# Nanobody mutations against a DUF4258 domain-containing protein

The target is a DUF4258 domain-containing protein from Gammaproteobacteria.

Target sequence: MLFSSHAKLRMQQRNISIRQVSNILTSRHSQFTESPHLTPSGDWKCNLQGIAAGDCIEVVLVLKRYEYDPSIFVVTVMIK

Starting nanobody, numbered sequentially along the chain: EVQLVESGGGLVQAGGSLRLSCVASGISIDNRALAWYRQPPGNERDWVATIFPGVTGYADSVKGRFTVSRDNAKNTLYLQMNSLEPEDTATYYCWDYFRNIWGQGTLVTVSS

Modelled complex:
Amino acid sequence: MLFSSHAKLRMQQRNISIRQVSNILTSRHSQFTESPHLTPSGDWKCNLQGIAAGDCIEVVLVLKRYEYDPSIFVVTVMIK
Amino acid sequence: EVQLVESGGGLVQAGGSLRLSCVASGISIDNRALAWYRQPPGNERDWVATIFPGVTGYADSVKGRFTVSRDNAKNTLYLQMNSLEPEDTATYYCWDYFRNIWGQGTLVTVSS
């Protein structure tokens, strides 16, 4: 799982941990908040929202297919 | 723990059909982002299809021939493959994006 510089800054400013983001991604209770779509590059863009350690967090993601293995790229996080 | 187990591969003649299954255990596939990938002999893994709640997408090479679906009651992801071509010969893997989990794969061989 990789994070953009923007996502890292937002997480630092808001005291959001990598563990909280990981818990949102793996929780069966998290919900997609906008329709996932395929970008021209062949990556998926989606948003996933959930609660982790008392914070309601929305994570903006790109699911990469062109690397050696598929990987998650966190574009930004938002507190709700 | 969480496992993905593929099945339904085999030998099929060109123009034929197969349905692959991926049975999940230790996790519900409901509300998940799941995919099929394939690895042709001697090549890297290629994306085939992805399913989200209410959304699907396909590689150009399989559009109109392959259909991804899920059965939440059976906790199973499917890949229906029609009009198979020799170029579809590969080991097919299912994938959970957020848990970073692969199945063991199932071999599909399409003879001309």
């Amino acid at each position: 799982m990789l994070f953009s510089s923007h996502a890292k800054l937002r997480m630092q400013q808001r005291n959001i941990s990598i563990r909280q983001v990981s818990n949102i991604l793996t929780s069966r209770h998290s919900q997609f908040t906008e329709s996932p779509h395929l970008t021209p590059s062949g990556d998926w863009k989606c948003n996933l929202q959930g609660i982790a350690a008392g914070d309601c967090i929305e994570v903006v993601l790109v699911l990469k297919r062109y690397e050696y293995d598929p990987s998650i790229f966190v574009v930004t996080v938002m507190i709700k | 723990e969480v496992q993905l187990v593929e099945s339904g591969g085999g030998l099929v003649q060109a123009g034929g059909s197969l349905r692959l299954s991926c049975v999940a255990s230790g996790i519900s596939i409901d509300n998940r982002a799941l995919a099929w990938y394939r690895q042709p002999p001697g090549n890297e893994r290629d994306w085939v299809a992805t399913i989200f709640p209410g959304v699907t997408g396909y590689a150009d090479s399989v559009k109109g021939r392959f259909t991804v679906s899920r059965d939440n009651a059976k906790n199973t992801l499917y890949l229906q493959m029609n009009s198979l071509e020799p170029e579809d010969t590969a080991t097919y893997y299912c994938w959970d994006y957020f848990r970073n989990i692969w199945g063991q794969g199932t071999l599909v061989t399409v003879s001309s």

All structures and effects described here are predictions, and none rests on measurement.

## 1. F98→L

The F98→L candidate, mutated in CDR3, is predicted to bind about as well as the reference, initially the starting nanobody. F98 lies against a hydrophobic patch of target L25, F32, L48, L61 and L63, whereas leucine reaches only L25. The contacts do not explain why this loss is tolerated. F98 stays.

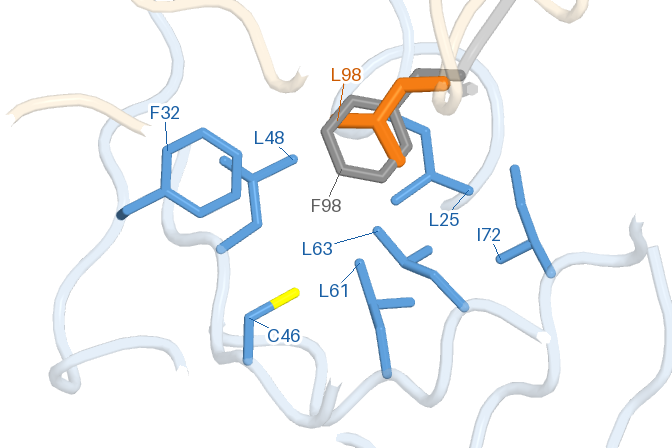
F98→L near target L25, F32 and L63, with the old side chain gray, the new one orange and target residues blue. Only one of the repeated predictions is pictured each time, with dashes for its possible hydrogen bonds; the text goes by what most predictions agree on, which may be fewer bonds.

## 2. P53→H, G57→M and N100→R

With P53→H and G57→M in CDR2 and N100→R in CDR3, predicted affinity improves. H53 keeps proline's contact with target F32, adds L48 and hydrogen-bonds to the L25 backbone. M57 packs against target W44 and L63, where glycine only grazed W44. R100 brushes target L2, P70 and S71, while asparagine had no stable partner.

The pose shifts: binder N31 gains target T26 and R28, binder T50 loses W44, and binder F52 loses P36. The gain cannot be assigned to one mutation, and all three enter the reference.

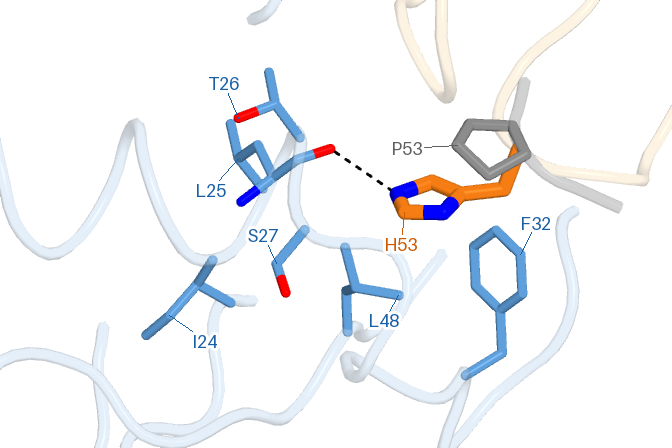
P53→H near target L25, F32 and L48, with the old binder superposed on the new pose.

## 3. H53→S

H53→S loosens the modelled grip. Serine still touches target F32 but loses L48 and the hydrogen bond to L25, suggesting that it is too short to do both of histidine's jobs. The pose moves, taking binder N31 away from target T26 and R28. H53 stays.

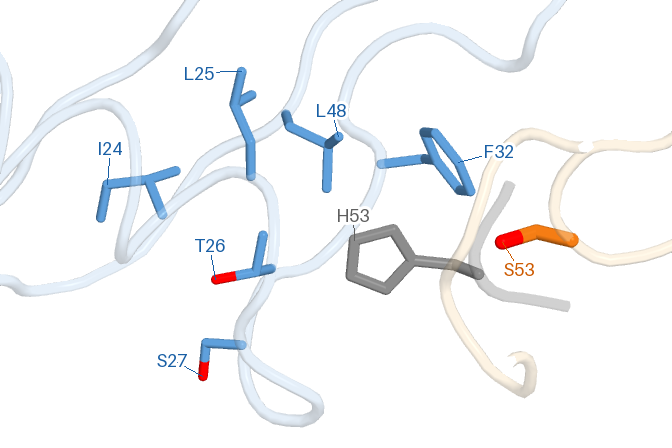
H53→S near target L25, F32 and L48.

## 4. H53→W

H53→W weakens computed affinity. Tryptophan preserves histidine's hydrogen bond and packing and adds target S27, R28 and S30, but binder N31 again loses T26 and R28. The larger ring may crowd this neighbor, so the hydrogen bond alone appears insufficient. H53 is retained.

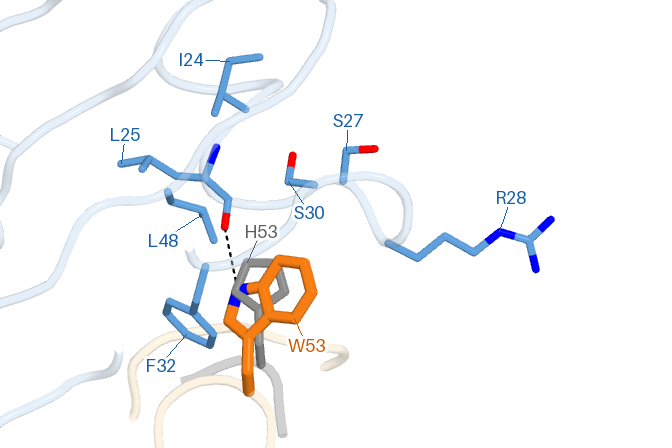
H53→W near target L25, R28, F32 and L48.

## 5. A33→F

The CDR1 mutation A33→F yields a predicted binder on a par with the reference. Alanine scarcely reaches target L63 and I72, whereas phenylalanine packs against both, plus L25 and L61. Binder F52 meanwhile loses L61, so the ring may partly replace existing packing. It is not adopted.

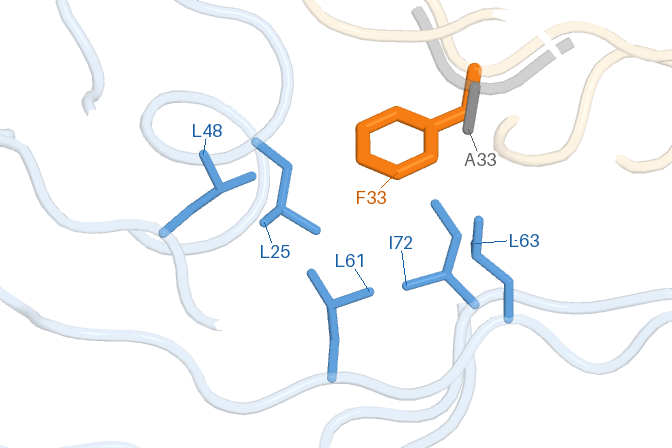
A33→F near target L25, L61, L63 and I72.

## 6. D30→T

For D30→T in CDR1, predicted affinity is essentially unaltered. Both side chains only skim target T26, although binder H53 gains a contact there. The charge at this peripheral position seems unimportant, and D30 stays.

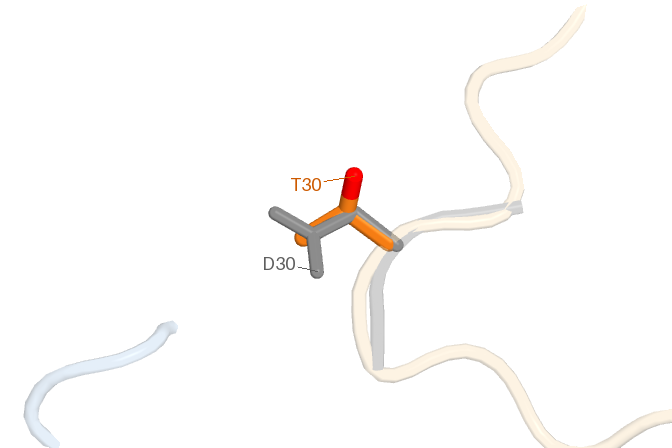
D30→T, with no target residue close enough to draw.

## 7. H53→D, Y97→D and R100→N

Combining H53→D in CDR2 with Y97→D and R100→N in CDR3 greatly loosens the modelled grip. No reliable pose emerges, so the new contacts are unknown. The candidate removes both the histidine at target L25, F32 and L48 and the tyrosine covering L63, P70, S71 and I72. Placing carboxylates at two largely nonpolar sites may be costly, but their effects are not separated here. The reference stands.

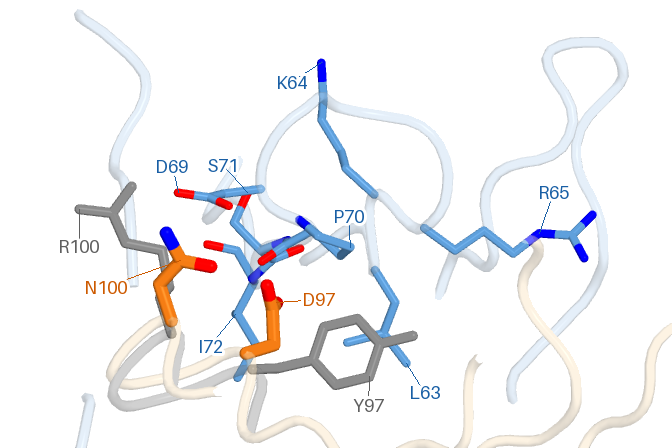
Y97→D and R100→N, superposed on the reference pose, near target L63, D69, P70 and I72.

## 8. M57→V

M57→V leaves computed affinity about where it is. The shorter valine keeps target W44 but loses L63, and binder N31 loses its hydrogen bond to the T26 backbone. Neither lost contact appears essential. M57 stays.

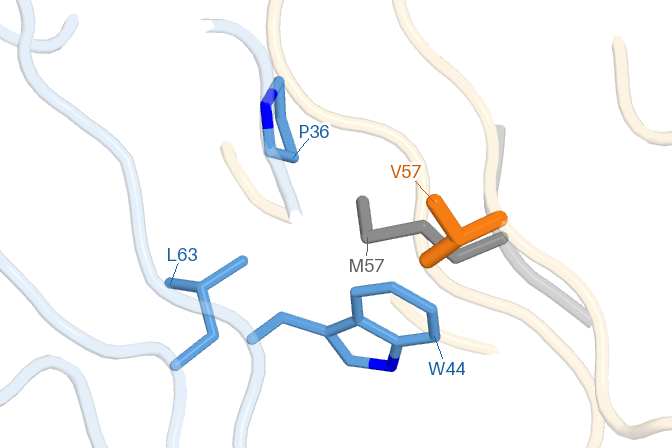
M57→V near target P36, W44 and L63.

## 9. A33→G, F52→Y and Y97→E

The candidate with A33→G, F52→Y and Y97→E, one in each CDR, is predicted to bind far worse than the reference. Its pose is too uncertain for contacts to be assigned. Glycine removes a methyl group near target L63 and I72, tyrosine adds a hydroxyl to the ring facing F32, C46 and L61, and glutamate replaces the ring over P70. Any of these could disturb nonpolar packing, and none is kept.

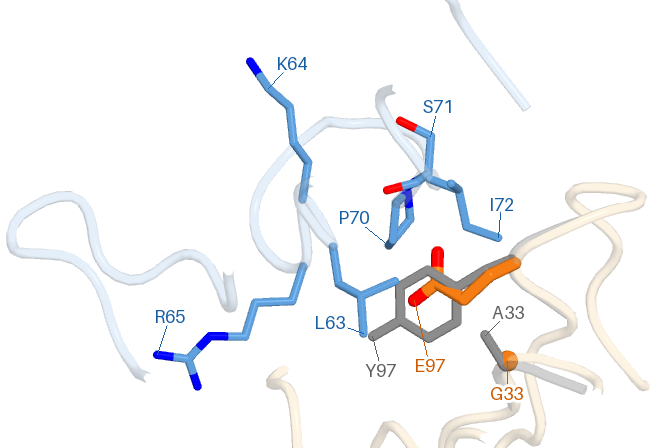
Y97→E and A33→G, superposed on the reference pose, near target L63, P70 and I72.

## 10. F98→L

When F98→L is made in the current reference, predicted affinity improves. In this pose F98 lies against target M1, S22 and T26, having left its original patch. Leucine keeps the M1 packing and a backbone-to-backbone hydrogen bond with M1, but drops the other two residues. The contacts do not explain the gain, though the contrast with candidate 1 suggests that the effect depends on the pose. L98 enters the reference.

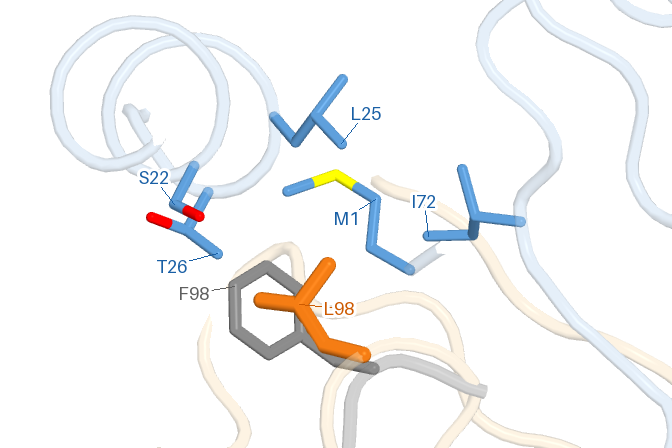
F98→L near target M1, S22 and T26.

## 11. F52→G, Y97→W and R100→K

Together, F52→G, Y97→W and R100→K greatly loosen the modelled grip. Glycine gives up packing against target L25, C46 and L61 and only grazes F32. W97 keeps tyrosine's partners and adds target K64 and R65. K100 preserves arginine's salt bridge to target D69 and adds a hydrogen bond to S71. Loss of the F52 ring from the hydrophobic patch is the likeliest cause, although it is not tested alone. The reference is unchanged.

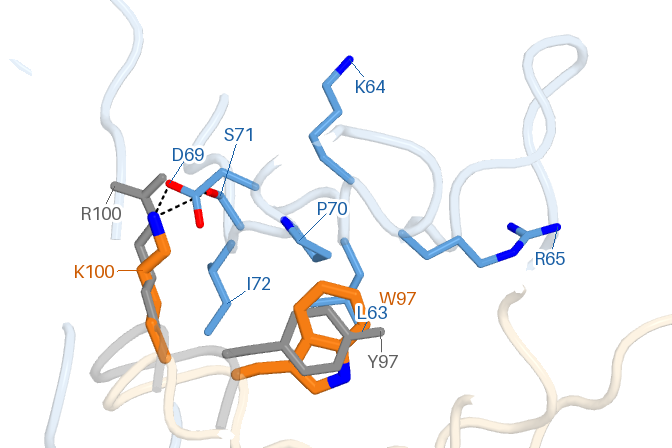
Y97→W and R100→K near target K64, R65, D69 and S71.

## 12. N31→Q, T50→M and F52→H

N31→Q in CDR1, with T50→M and F52→H in CDR2, sharply weakens computed affinity. No dependable pose is obtained. In the reference, N31 contacts target T26 and R28, T50 grazes L63, and F52 sits among L25, F32, C46 and L61. A polar histidine may suit that patch poorly, but the two lengthened side chains could also contribute. All three are discarded.

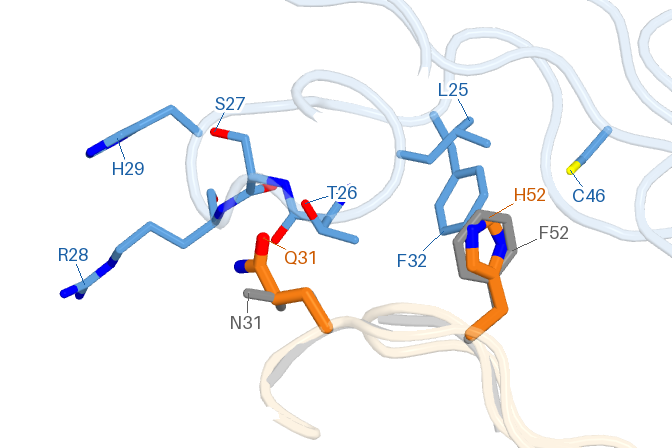
F52→H and N31→Q, superposed on the reference pose, near target L25, T26, R28 and F32.

## 13. A33→I

The A33→I candidate is a better predicted binder than the reference. Isoleucine turns alanine's marginal contact with target L63 and I72 into packing. It plausibly fills the gap without intruding on binder F52 at target L61, as phenylalanine may have done. Binder R100 gains a hydrogen bond to the target P70 backbone, while binder N31 and L98 lose their hydrogen bonds and F52 loses target L25. I33 is carried forward.

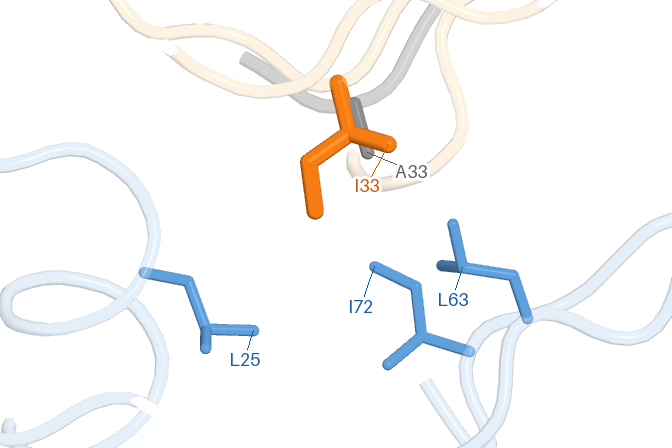
A33→I near target L25, L63 and I72.

## 14. Y97→R

With Y97→R, predicted affinity is severely compromised. Arginine keeps target L63 and I72 and forms hydrogen bonds with the K64 backbone and S71, but loses tyrosine's packing on P70 and S71. Binder I33 also loses L63, and R100 its bond to P70. A positive charge beside target K64 and R65 is probably unfavorable. Y97 stays.

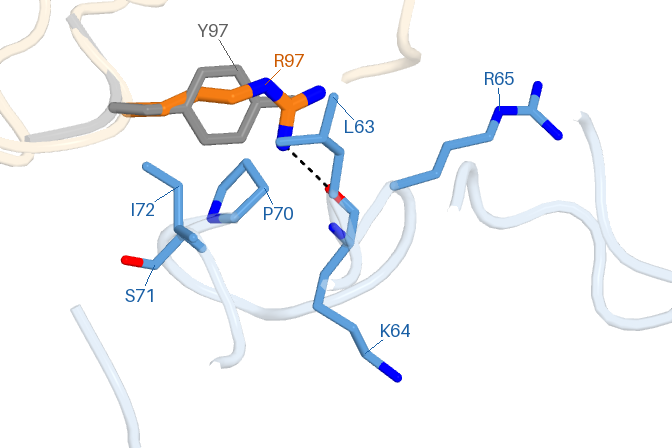
Y97→R near target L63, K64, R65 and S71.

## 15. Y97→D

Y97→D neither tightens nor loosens the modelled grip appreciably. Aspartate retains only I72 among tyrosine's target partners but forms a salt bridge with R65. Binder Y37 and T50 also gain hydrogen bonds to that arginine. These interactions may offset the lost ring, which fits a preference for negative over positive charge here and suggests that Y97→D alone does not explain candidate 7. Y97 is retained.

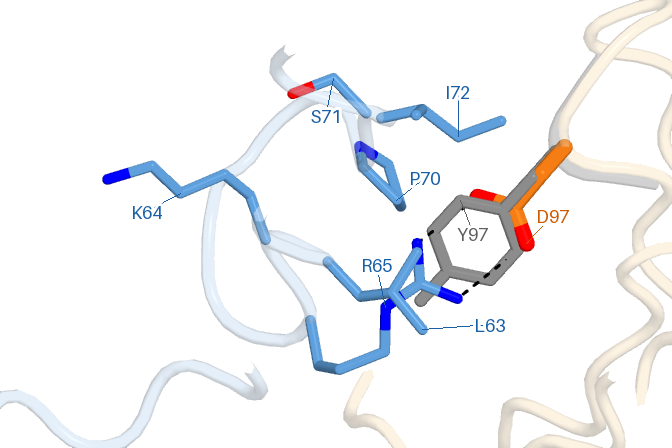
Y97→D near target R65, P70 and I72.

## 16. L98→A

L98→A weakens computed affinity. Leucine now packs against target M1, L25 and I72, whereas alanine only brushes T26 and I72. A methyl group seems too small for this nonpolar site, and L98 stays.

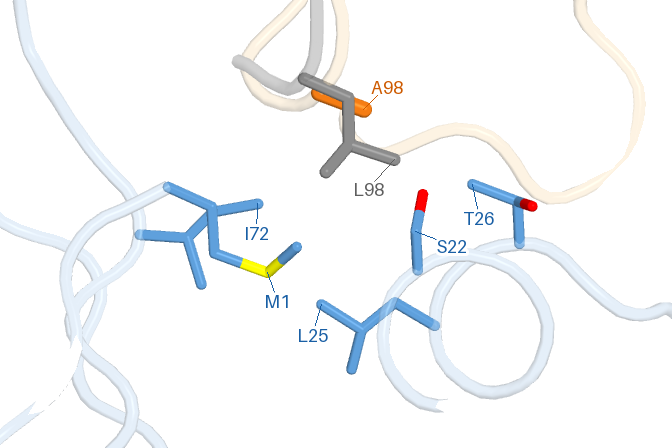
L98→A near target M1, L25 and I72.

## 17. Y58→I

The CDR2 candidate Y58→I is predicted to bind about as well as the reference. Tyrosine hardly reaches target W44 and isoleucine has no consistent partner, so little appears to be at stake. Y58 stays.

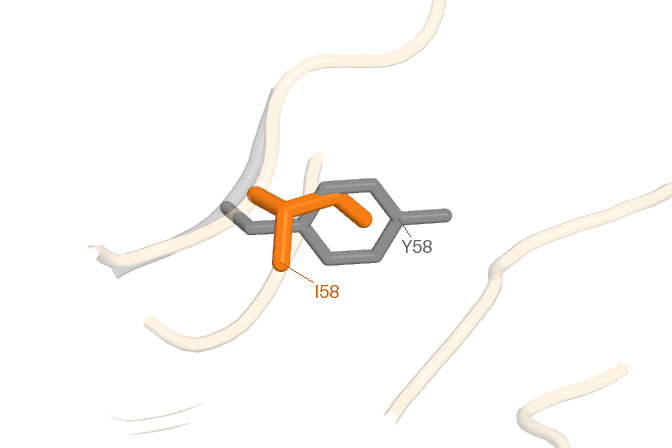
Y58→I, with no target residue close enough to draw.

## 18. N31→Y

For N31→Y, predicted affinity is essentially unaltered. Tyrosine keeps asparagine's contacts with target T26 and R28 and adds S27. Extra coverage of this polar edge seems to offer little, and N31 stays.

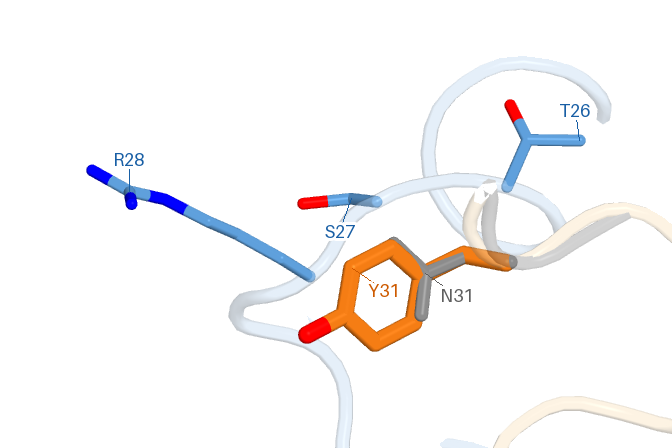
N31→Y near target T26, S27 and R28.

## Final design and target preferences

The best design is candidate 13, carrying A33→I, P53→H, G57→M, F98→L and N100→R. It is predicted to bind far better than the starting nanobody, with a confidently modelled interface.

Final sequence: EVQLVESGGGLVQAGGSLRLSCVASGISIDNRILAWYRQPPGNERDWVATIFHGVTMYADSVKGRFTVSRDNAKNTLYLQMNSLEPEDTATYYCWDYLRRIWGQGTLVTVSS

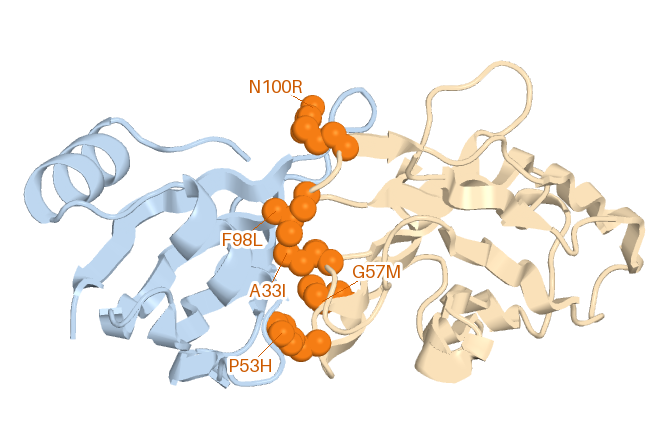
The final complex, with the target pale blue, the binder pale orange and side chains that differ from the start as orange spheres.

The predictions favor well-fitted nonpolar side chains over the target's strands and the adjoining helix residue L25. Binder F52 covers target F32, C46, L48 and L61. Every candidate replacing it fares far worse, though always alongside other mutations. Binder position 33 favors isoleucine against target L63 and I72, and position 98 favors leucine against M1, L25 and I72. At both, phenylalanine offers no advantage and alanine does less well. Binder position 53 favors histidine, which combines packing on target F32 and L48 with a hydrogen bond to the L25 backbone.

Around this core, binder position 57 accepts methionine or valine against target W44. Binder position 97 accepts tyrosine over target P70 and I72, or aspartate paired with R65. Binder R100 forms a salt bridge with target D69, although its own contribution is not isolated. The single mutations tried at binder positions 30, 31 and 58 make little difference.

The predictions argue against serine or tryptophan at binder position 53, trimming L98 to alanine, placing arginine at 97 and, less certainly, removing F52 or making it more polar.